# Nanobody variants against dynein light chain roadblock

The target was dynein light chain roadblock from Entelegynae: MDPTVNEAEEIYQRLVRKKSVLGVMVFNENGIRTSMDNATTTEMANALVPLNDLARKTVRDLDPDNDLLFFRIRTSKNEMMIGVDEGYLYIVIQDARFIRTQHMPK

The starting nanobody, numbered sequentially along its chain: QLQLVESGGGLVQAGGSMRLSCAASRSIVIFYVGWHRQAPGKQRELVAKILLRFTSYADSVKGRFTISRDNTKNTVYLQMNSLKVEDTAVYYCAAFDHVFEQLYWGQGTQVTVSS

The two are predicted to dock like this:
């Protein structure tokens, strides 16, 4: 059994259960797990993956000893988050109303 | 419809280097892309593959070949170093759309390694 596949499915299931989550994509060496239709998945990944690559390049150009752990884009409607680990890449789209409540502790 | 065009093949002396390119007609960001080769009288074999940042190689080419990609050019590369006569083959680019489960092949490019 491939540990990377097992870990990716566990991460996917945890993310997709959250109320605020509008969409989830998890990539590893063996493929993609997505909660969205094929057209939306393709469109989002084609846009967000290259943007994340540019963000990572920027971080490394500024400090070669540093690296990007995740990249977050907050919009008027949602938050798009891209995280990368050695074994997987994930993209999460969350409803902005729920994100603000959970990420603003006193 | 995805079209793949390989280039960069040719004649090279043993010990030399060569870089193959696989240019796609549209975005291949989420595709598995692999380089396969077929020597005369042999079955086609996977040499290297890449998905996002994840790469893997056949044992026979590890340490000598490097697969990479440039998503801004929709292109995947195979850098081949320390070439051997047994690397002589037609090299094919293949792309697999894991989302739509569609497989596409290029026309192939000949690599000939002379001693």
């Amino acid at each position: 059994m491939d540990p990377t596949v097992n870990e990716a499915e566990e991460i996917y299931q945890r993310l997709v259960r959250k109320k605020s989550v509008l969409g989830v994509m998890v990539f590893n060496e063996n493929g993609i797990r997505t909660s969205m239709d094929n057209a939306t998945t393709t469109e989002m990944a084609n846009a967000l993956v290259p943007l994340n690559d540019l963000a990572r390049k920027t971080v490394r150009d500024l400090d070669p000893d540093n690296d990007l752990l995740f990249f977050r884009i907050r919009t008027s409607k949602n938050e798009m988050m891209i995280g990368v680990d050695e074994g997987y890449l994930y993209i999460v789209i969350q409803d902005a109303r729920f994100i603000r409540t959970q990420h603003m502790p006193k | 419809q995805l079209q793949l065009v390989e280039s960069g093949g040719g004649l090279v002396q043993a010990g030399g280097s060569m870089r193959l390119s696989c240019a796609a007609s549209r975005s291949i960001v989420i595709f598995y892309v692999g380089w396969h080769r077929q020597a005369p009288g042999k079955q086609r074999e996977l040499v290297a593959k890449i998905l996002l940042r994840f790469t893997s190689y056949a044992d026979s080419v590890k340490g000598r070949f490097t697969i990479s990609r440039d998503n801004t050019k929709n292109t995947v590369y195979l850098q081949m170093n320390s070439l051997k006569v047994e690397d002589t083959a037609v090299y094919y680019c293949a792309a697999f759309d894991h989302v739509f489960e569609q497989l596409y092949w290029g026309q192939g490019t000949q690599v000939t390694v002379s001693s």

All structures and outcomes here were computed rather than measured, and real binding may differ.

## Round 1: Val99 to Pro

Val99, in the binder's CDR3, lay against target Ile32 and Asn38 and made a backbone hydrogen bond to the latter. Proline in its place gave a worse predicted binder. The variant could not be placed reliably on the target. Proline restricts the backbone and has no amide hydrogen, so it may have disturbed how the loop met Asn38.

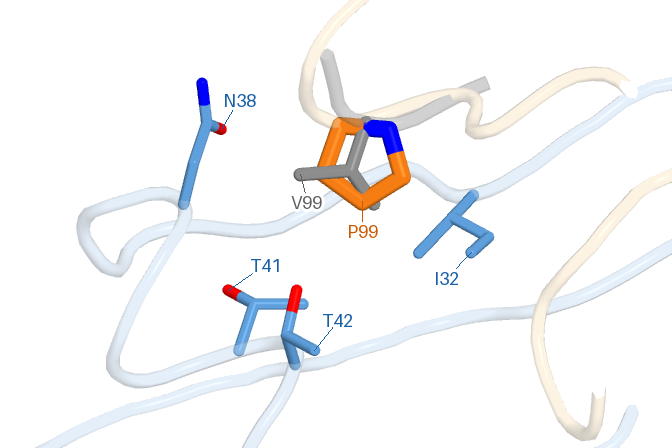
Binder Val99 to Pro near target Ile32 and Asn38, with the old side chain gray, the new one orange and target residues blue. Each close-up shows one of several predicted models, with close polar atoms joined by dashes; the description keeps to bonds found in a majority of the models.

## Round 2: Tyr32 to Leu

The binder's Tyr32, in CDR1, hydrogen-bonded to the backbone of target loop residues Glu29 and Asn30 and leaned on Asn30. All told, the leucine variant was predicted to bind about as well. Leucine only grazed that loop, but binder His98 gained a hydrogen bond to the Asn30 backbone and binder Ile30 reached target Ala45, perhaps offsetting the loss. Tyrosine stayed.

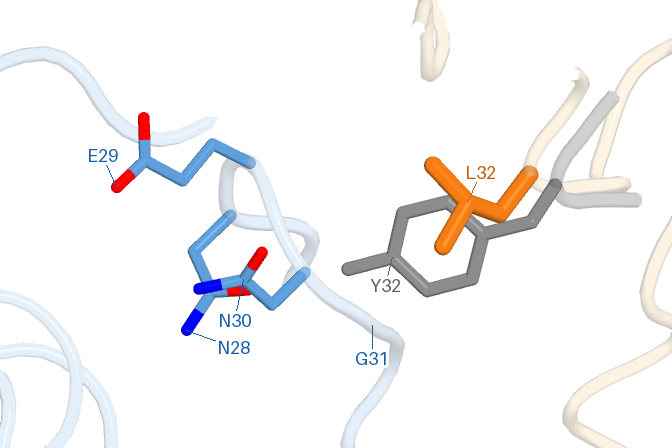
Binder Tyr32 to Leu beside target Glu29 and Asn30.

## Round 3: Arg53 to Asp

In CDR2, binder Arg53 touched target Val84 and sat near another positive charge, target Arg56. Aspartate was evaluated here, and the prediction was unfavorable. No dependable binding arrangement emerged. Reversing the charge might have relieved repulsion, but the target also carries Asp53 nearby, and arginine's long side chain may have been useful for packing.

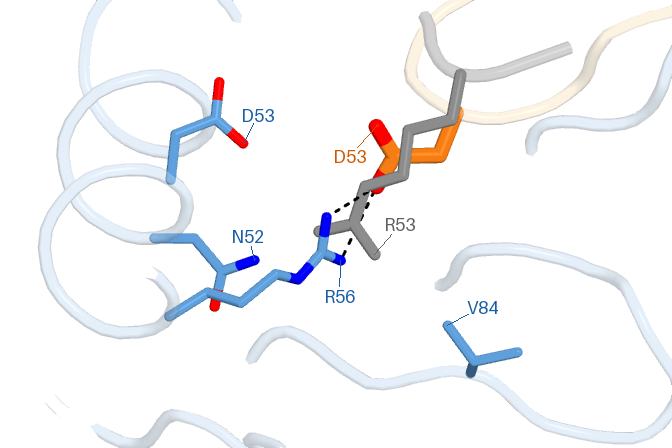
Binder Arg53 to Asp with target Asp53, Arg56 and Val84.

## Round 4: His98 to Phe

His98 of the binder's CDR3 rested on Gly31, in a target strand. Phenylalanine here made for a worse binder in the prediction. Its position on the target was uncertain. A glycine leaves the strand's backbone accessible, which may suit a small, polar ring better than a larger one that cannot hydrogen-bond.

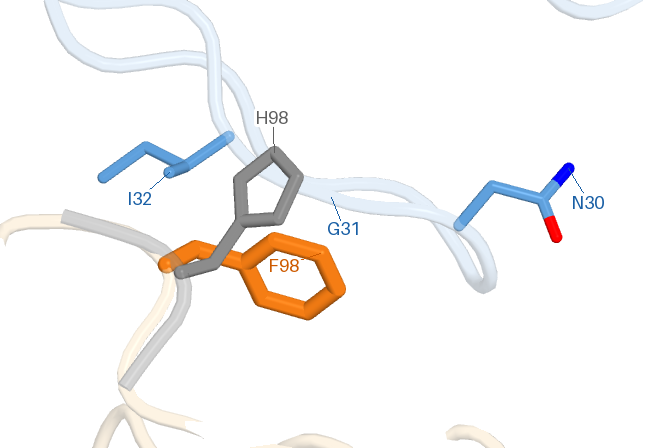
Binder His98 to Phe near target Asn30, Gly31 and Ile32.

## Round 5: Phe54 to Tyr

Binder Phe54, in CDR2, lay among target Asn28, Glu29, Gly87 and Tyr88. Overall, the tyrosine variant was expected to bind more weakly. The complex was too uncertain to inspect. Tyrosine adds only a hydroxyl, which may have lacked room or a hydrogen-bonding partner between these target segments.

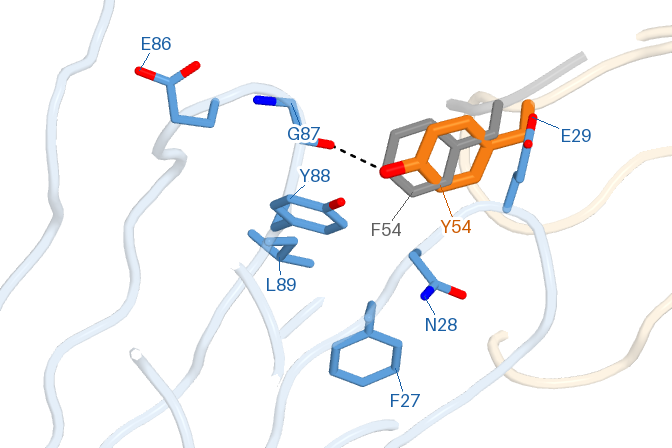
Binder Phe54 to Tyr among target Asn28, Glu29, Gly87 and Tyr88.

## Round 6: Val29 to Asp

Val29 in the binder's CDR1 made a hydrophobic contact with Val49 on a target helix. When aspartate was assessed there, the computed effect on binding was unfavorable. The nanobody no longer had a well-defined placement, plausibly because pressing a carboxylate against a nonpolar surface strips away its water with little in return.

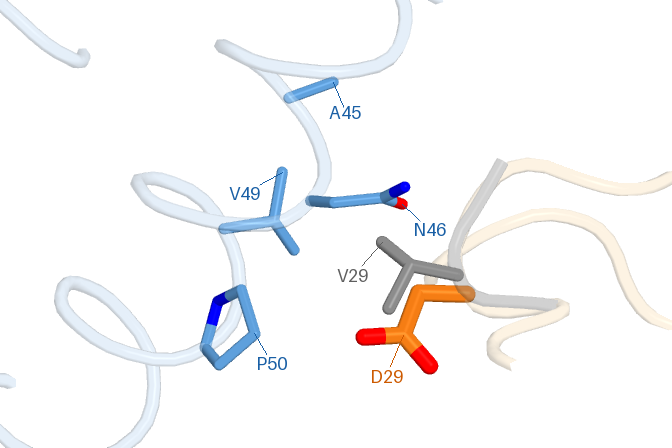
Binder Val29 to Asp, laid onto the earlier design's pose, near target Val49 and Pro50.

## Round 7: Phe54 to His

Histidine replaced binder Phe54, whose ring touched target Asn28, Glu29, Gly87 and Tyr88. The result was a far worse predicted binder. There was no trustworthy structure to explain it, though a smaller, more polar ring may have filled this site poorly. The starting sequence remained the best design so far.

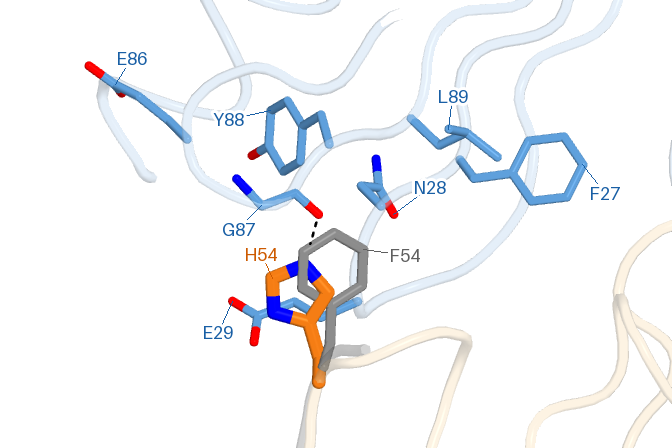
Binder Phe54 to His with target Asn28, Glu29, Gly87 and Tyr88.

## Round 8: Leu51 to Phe

Binder Leu51, in CDR2, only brushed target Asn28, Glu29 and Gly31. All told, the phenylalanine variant was predicted to bind more strongly, and it became the best design so far.

The ring settled against those residues and also reached target Ile32. Its neighbors adjusted: binder Ile30 traded target Phe27 for Ile32, while binder Arg53 and Val99 lost their contacts with target Val84 and Ile32, respectively. A broad, flat side chain probably covered the two strand segments and their connecting loop as leucine could not.

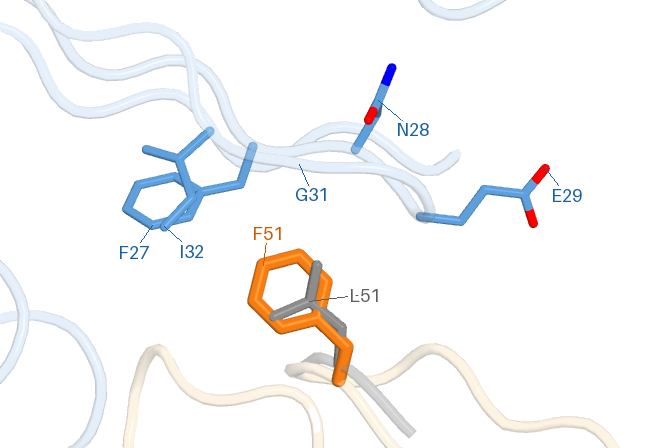
Binder Leu51 to Phe near target Asn28, Glu29, Gly31 and Ile32.

## Round 9: Phe51 to Tyr

The binder's new Phe51 covered target Asn28, Glu29, Gly31 and Ile32. Tyrosine was tested in its place, and the predicted effect was unfavorable. It formed a hydrogen bond to the Gly31 backbone but lost Ile32, and binder Ile30 came away from target Thr42. The polar bond apparently did not repay the lost packing.

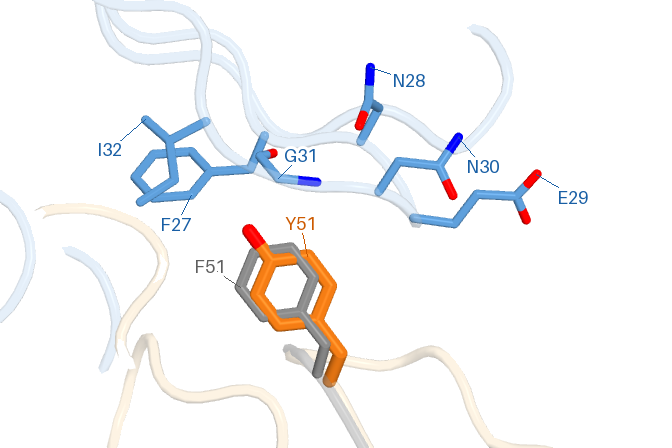
Binder Phe51 to Tyr beside target Asn28, Glu29, Gly31 and Ile32.

## Round 10: Phe51 to Asn

Asparagine next replaced the binder's Phe51 ring on the same target patch. This gave a much worse binder by prediction. No convincing complex formed, and a short amide probably offered neither the reach nor the nonpolar area to span target Asn28 and Ile32.

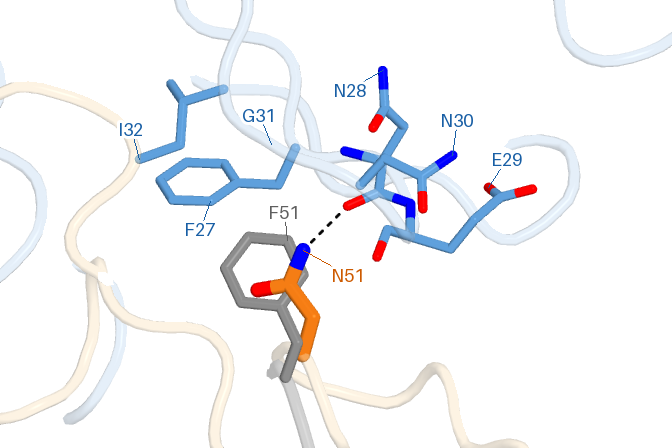
Binder Phe51 to Asn with the target segment from Phe27 to Ile32.

## Round 11: Val29 to Asn

In the best design so far, binder Val29 touched both Val49 and Pro50 of the target. On balance, the asparagine variant was expected to bind more weakly. Its docking was unresolved. Since asparagine is neutral, the trouble with aspartate was probably more than charge, and this patch seemed to disfavor polar side chains.

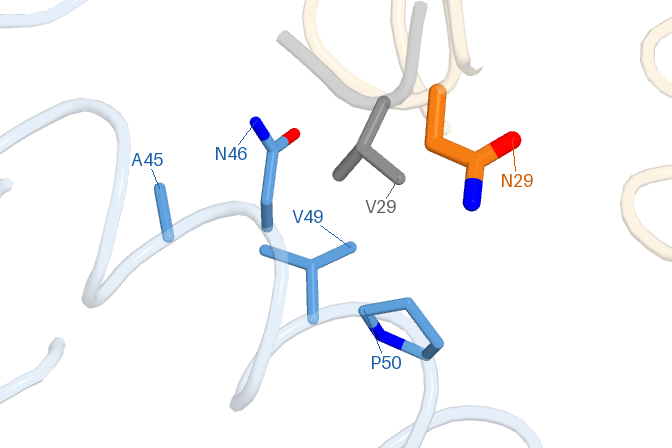
Binder Val29 to Asn near target Val49 and Pro50.

## Round 12: Phe51 to His

Binder Phe51 still lay across target Asn28, Glu29, Gly31 and Ile32. Histidine was evaluated there, and the prediction was strongly unfavorable. The variant found no clear seat on the target. Taken with tyrosine and asparagine, this suggested that a flat side chain was not enough, and that both size and hydrophobicity mattered.

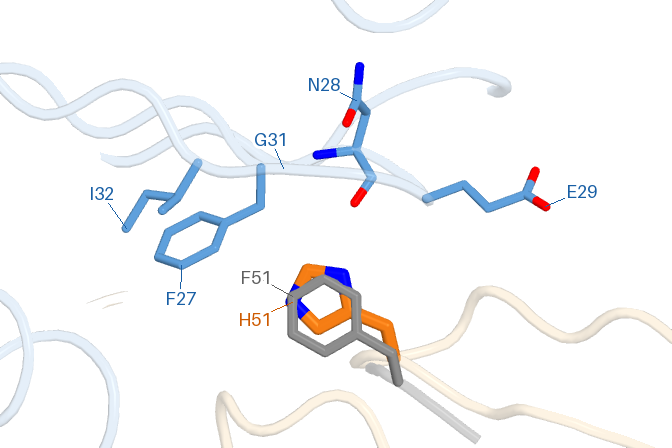
Binder Phe51 to His near target Asn28, Glu29, Gly31 and Ile32.

## Round 13: Phe54 to Thr

With Phe51 present, the binder's Phe54 rested on just target Asn28 and Glu29. Threonine here brought essentially no change in predicted binding and was not kept.

It hydrogen-bonded to the backbone of target Gly87. Binder Ile30 and Phe51 both gained target Phe27 and lost Ile32, and Phe51 also left Gly31, so gains and losses may have cancelled. An aromatic ring seemed dispensable at binder position 54, although tyrosine and histidine had been tried alongside Leu51 and were not strictly comparable.

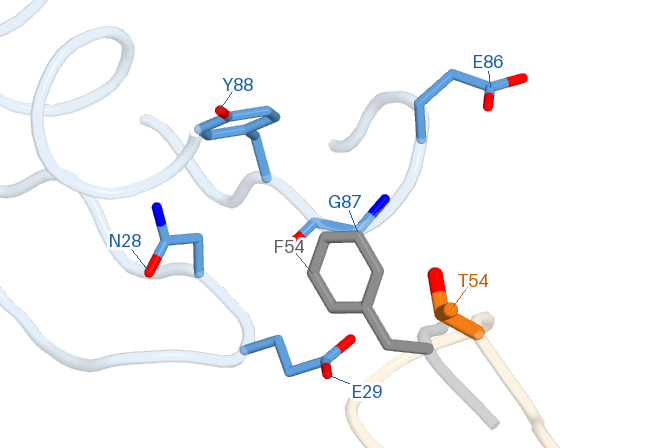
Binder Phe54 to Thr with target Asn28, Glu29 and Gly87.

## Round 14: Ile30 to Val

Ile30 of the binder's CDR1 sat between target Ile32, on a strand, and Thr42 and Ala45, on a helix. Altogether, the valine variant was predicted to bind more strongly, and it was carried forward. Valine kept only the Ile32 contact, while binder Val99 gained target Thr41. Trimming one carbon may have let CDR3 sit more closely against the helix.

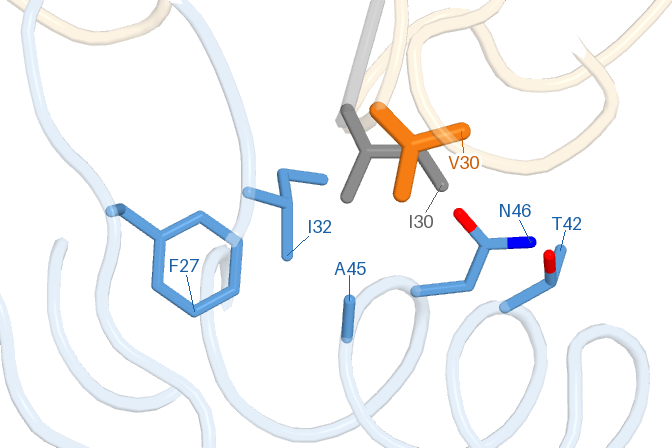
Binder Ile30 to Val among target Ile32, Thr42 and Ala45.

## Round 15: Phe100 to Thr

Binder Phe100, in CDR3, leaned on the target's helical Asn38. Threonine was assessed in its place, and the computed verdict was unfavorable. It made no consistent contact with the target, and neighboring Val99 lost target Thr41. In this design, the larger side chain may have helped hold CDR3 against the helix.

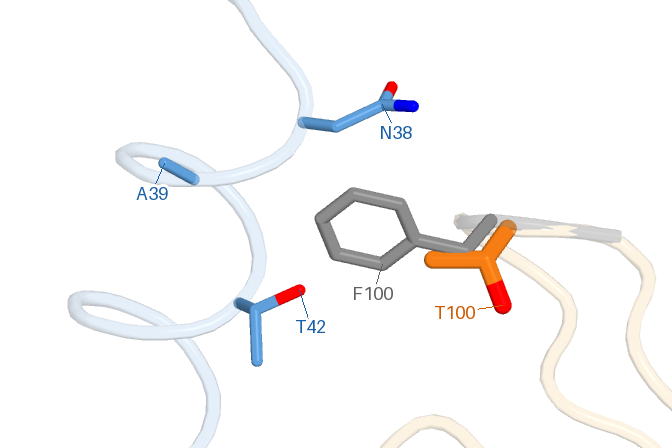
Binder Phe100 to Thr near target Asn38, Ala39 and Thr42.

## Round 16: Tyr32 to Asn

By now, binder Tyr32 had no persistent contact with the target. Asparagine there produced a better predicted binder, which became the best design so far. It had no regular target partner either, so the contacts did not explain the gain. An indirect effect on the binder's loops was possible.

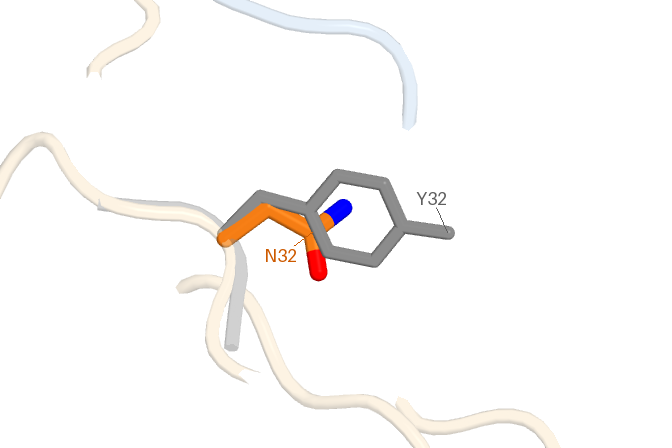
Binder Tyr32 to Asn, with no target residue close enough to draw.

## Round 17: Phe100 to Thr alongside Asn32

Binder Phe100 still touched target Asn38 when the threonine substitution was repeated in the Asn32 design. All told, this variant was expected to bind much the same, and phenylalanine stayed. Threonine skimmed Asn38, and this time binder Val99 kept target Thr41, which may be why the smaller residue was tolerated.

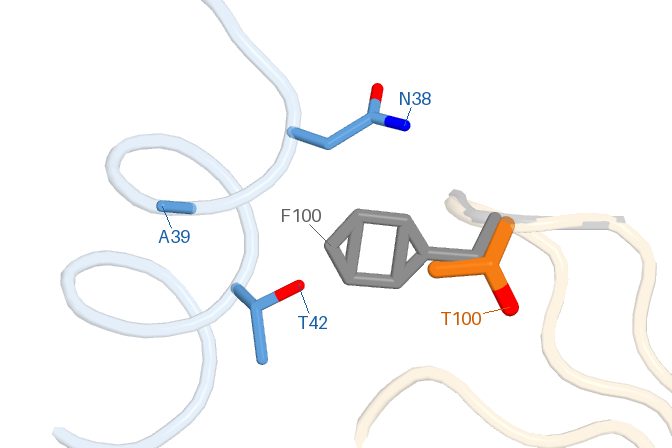
Binder Phe100 to Thr beside target Asn38, Ala39 and Thr42.

## Round 18: Val29 to Trp

Binder Val29 now nestled among target Ala45, Asn46, Val49 and Pro50. Tryptophan was evaluated here, and the prediction was strongly unfavorable. The indole kept Val49 and Pro50 and reached target Asp53 but left Ala45 and Asn46. Binder Val30 picked up Ala45, while binder Val99 lost target Thr41. The ring was probably too bulky for valine's niche and shifted the surrounding loops.

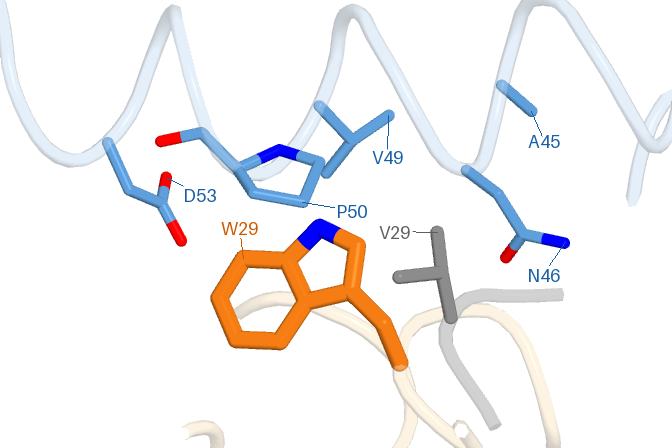
Binder Val29 to Trp with target Ala45, Asn46, Val49, Pro50 and Asp53.

## Round 19: Asn32 to Arg

Binder Asn32 had no lasting contact with the target. Arginine there left predicted binding about the same and was not adopted. It too made no stable contact, consistent with a position outside the interface that could accommodate extra length and charge.

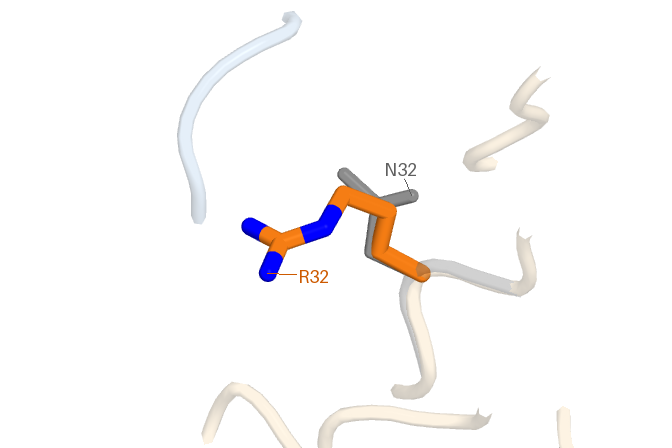
Binder Asn32 to Arg, with no target residue near enough to show.

## The best design and what the target favors

The best design overall combined Leu51 to Phe, Ile30 to Val and Tyr32 to Asn. It was predicted to bind far better than the start, with a confidently modelled interface.

Its sequence was: QLQLVESGGGLVQAGGSMRLSCAASRSIVVFNVGWHRQAPGKQRELVAKIFLRFTSYADSVKGRFTISRDNTKNTVYLQMNSLKVEDTAVYYCAAFDHVFEQLYWGQGTQVTVSS

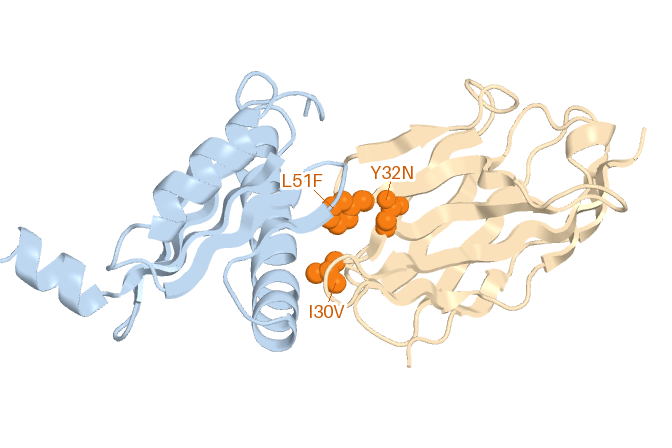
The whole final complex, with the target pale blue, the binder pale orange and side chains that differ from the start as orange spheres.

The predictions favored a large, nonpolar ring at binder position 51, covering target Asn28, Glu29, Gly31 and Ile32. Phenylalanine did better than leucine or tyrosine, and far better than histidine or asparagine. In CDR1 they favored compact hydrophobic residues: Val29 against the target's helical Ala45, Asn46, Val49 and Pro50, and Val30 against target Ile32. Charge, polarity and especially bulk were best avoided at binder position 29.

In CDR3, the predictions preferred histidine to phenylalanine at position 98, over target Gly31 and Ile32, and valine to proline at position 99, against target Asn38 and Thr41. Binder Phe100 was the safer partner for Asn38, since threonine was tolerated in only one of two backgrounds.

In CDR2, arginine was favored over aspartate at position 53 despite the nearby target Arg56. Binder position 54 accepted phenylalanine or, with Phe51 present, threonine, whereas tyrosine and histidine fared poorly in the starting design. Binder position 32 ended up without a steady contact, and there asparagine was preferred to tyrosine, with arginine about equal to asparagine. Binder Ser27, hydrogen-bonded to target Asn46, and binder Leu52, against target Phe27, completed the modelled interface, but neither was varied.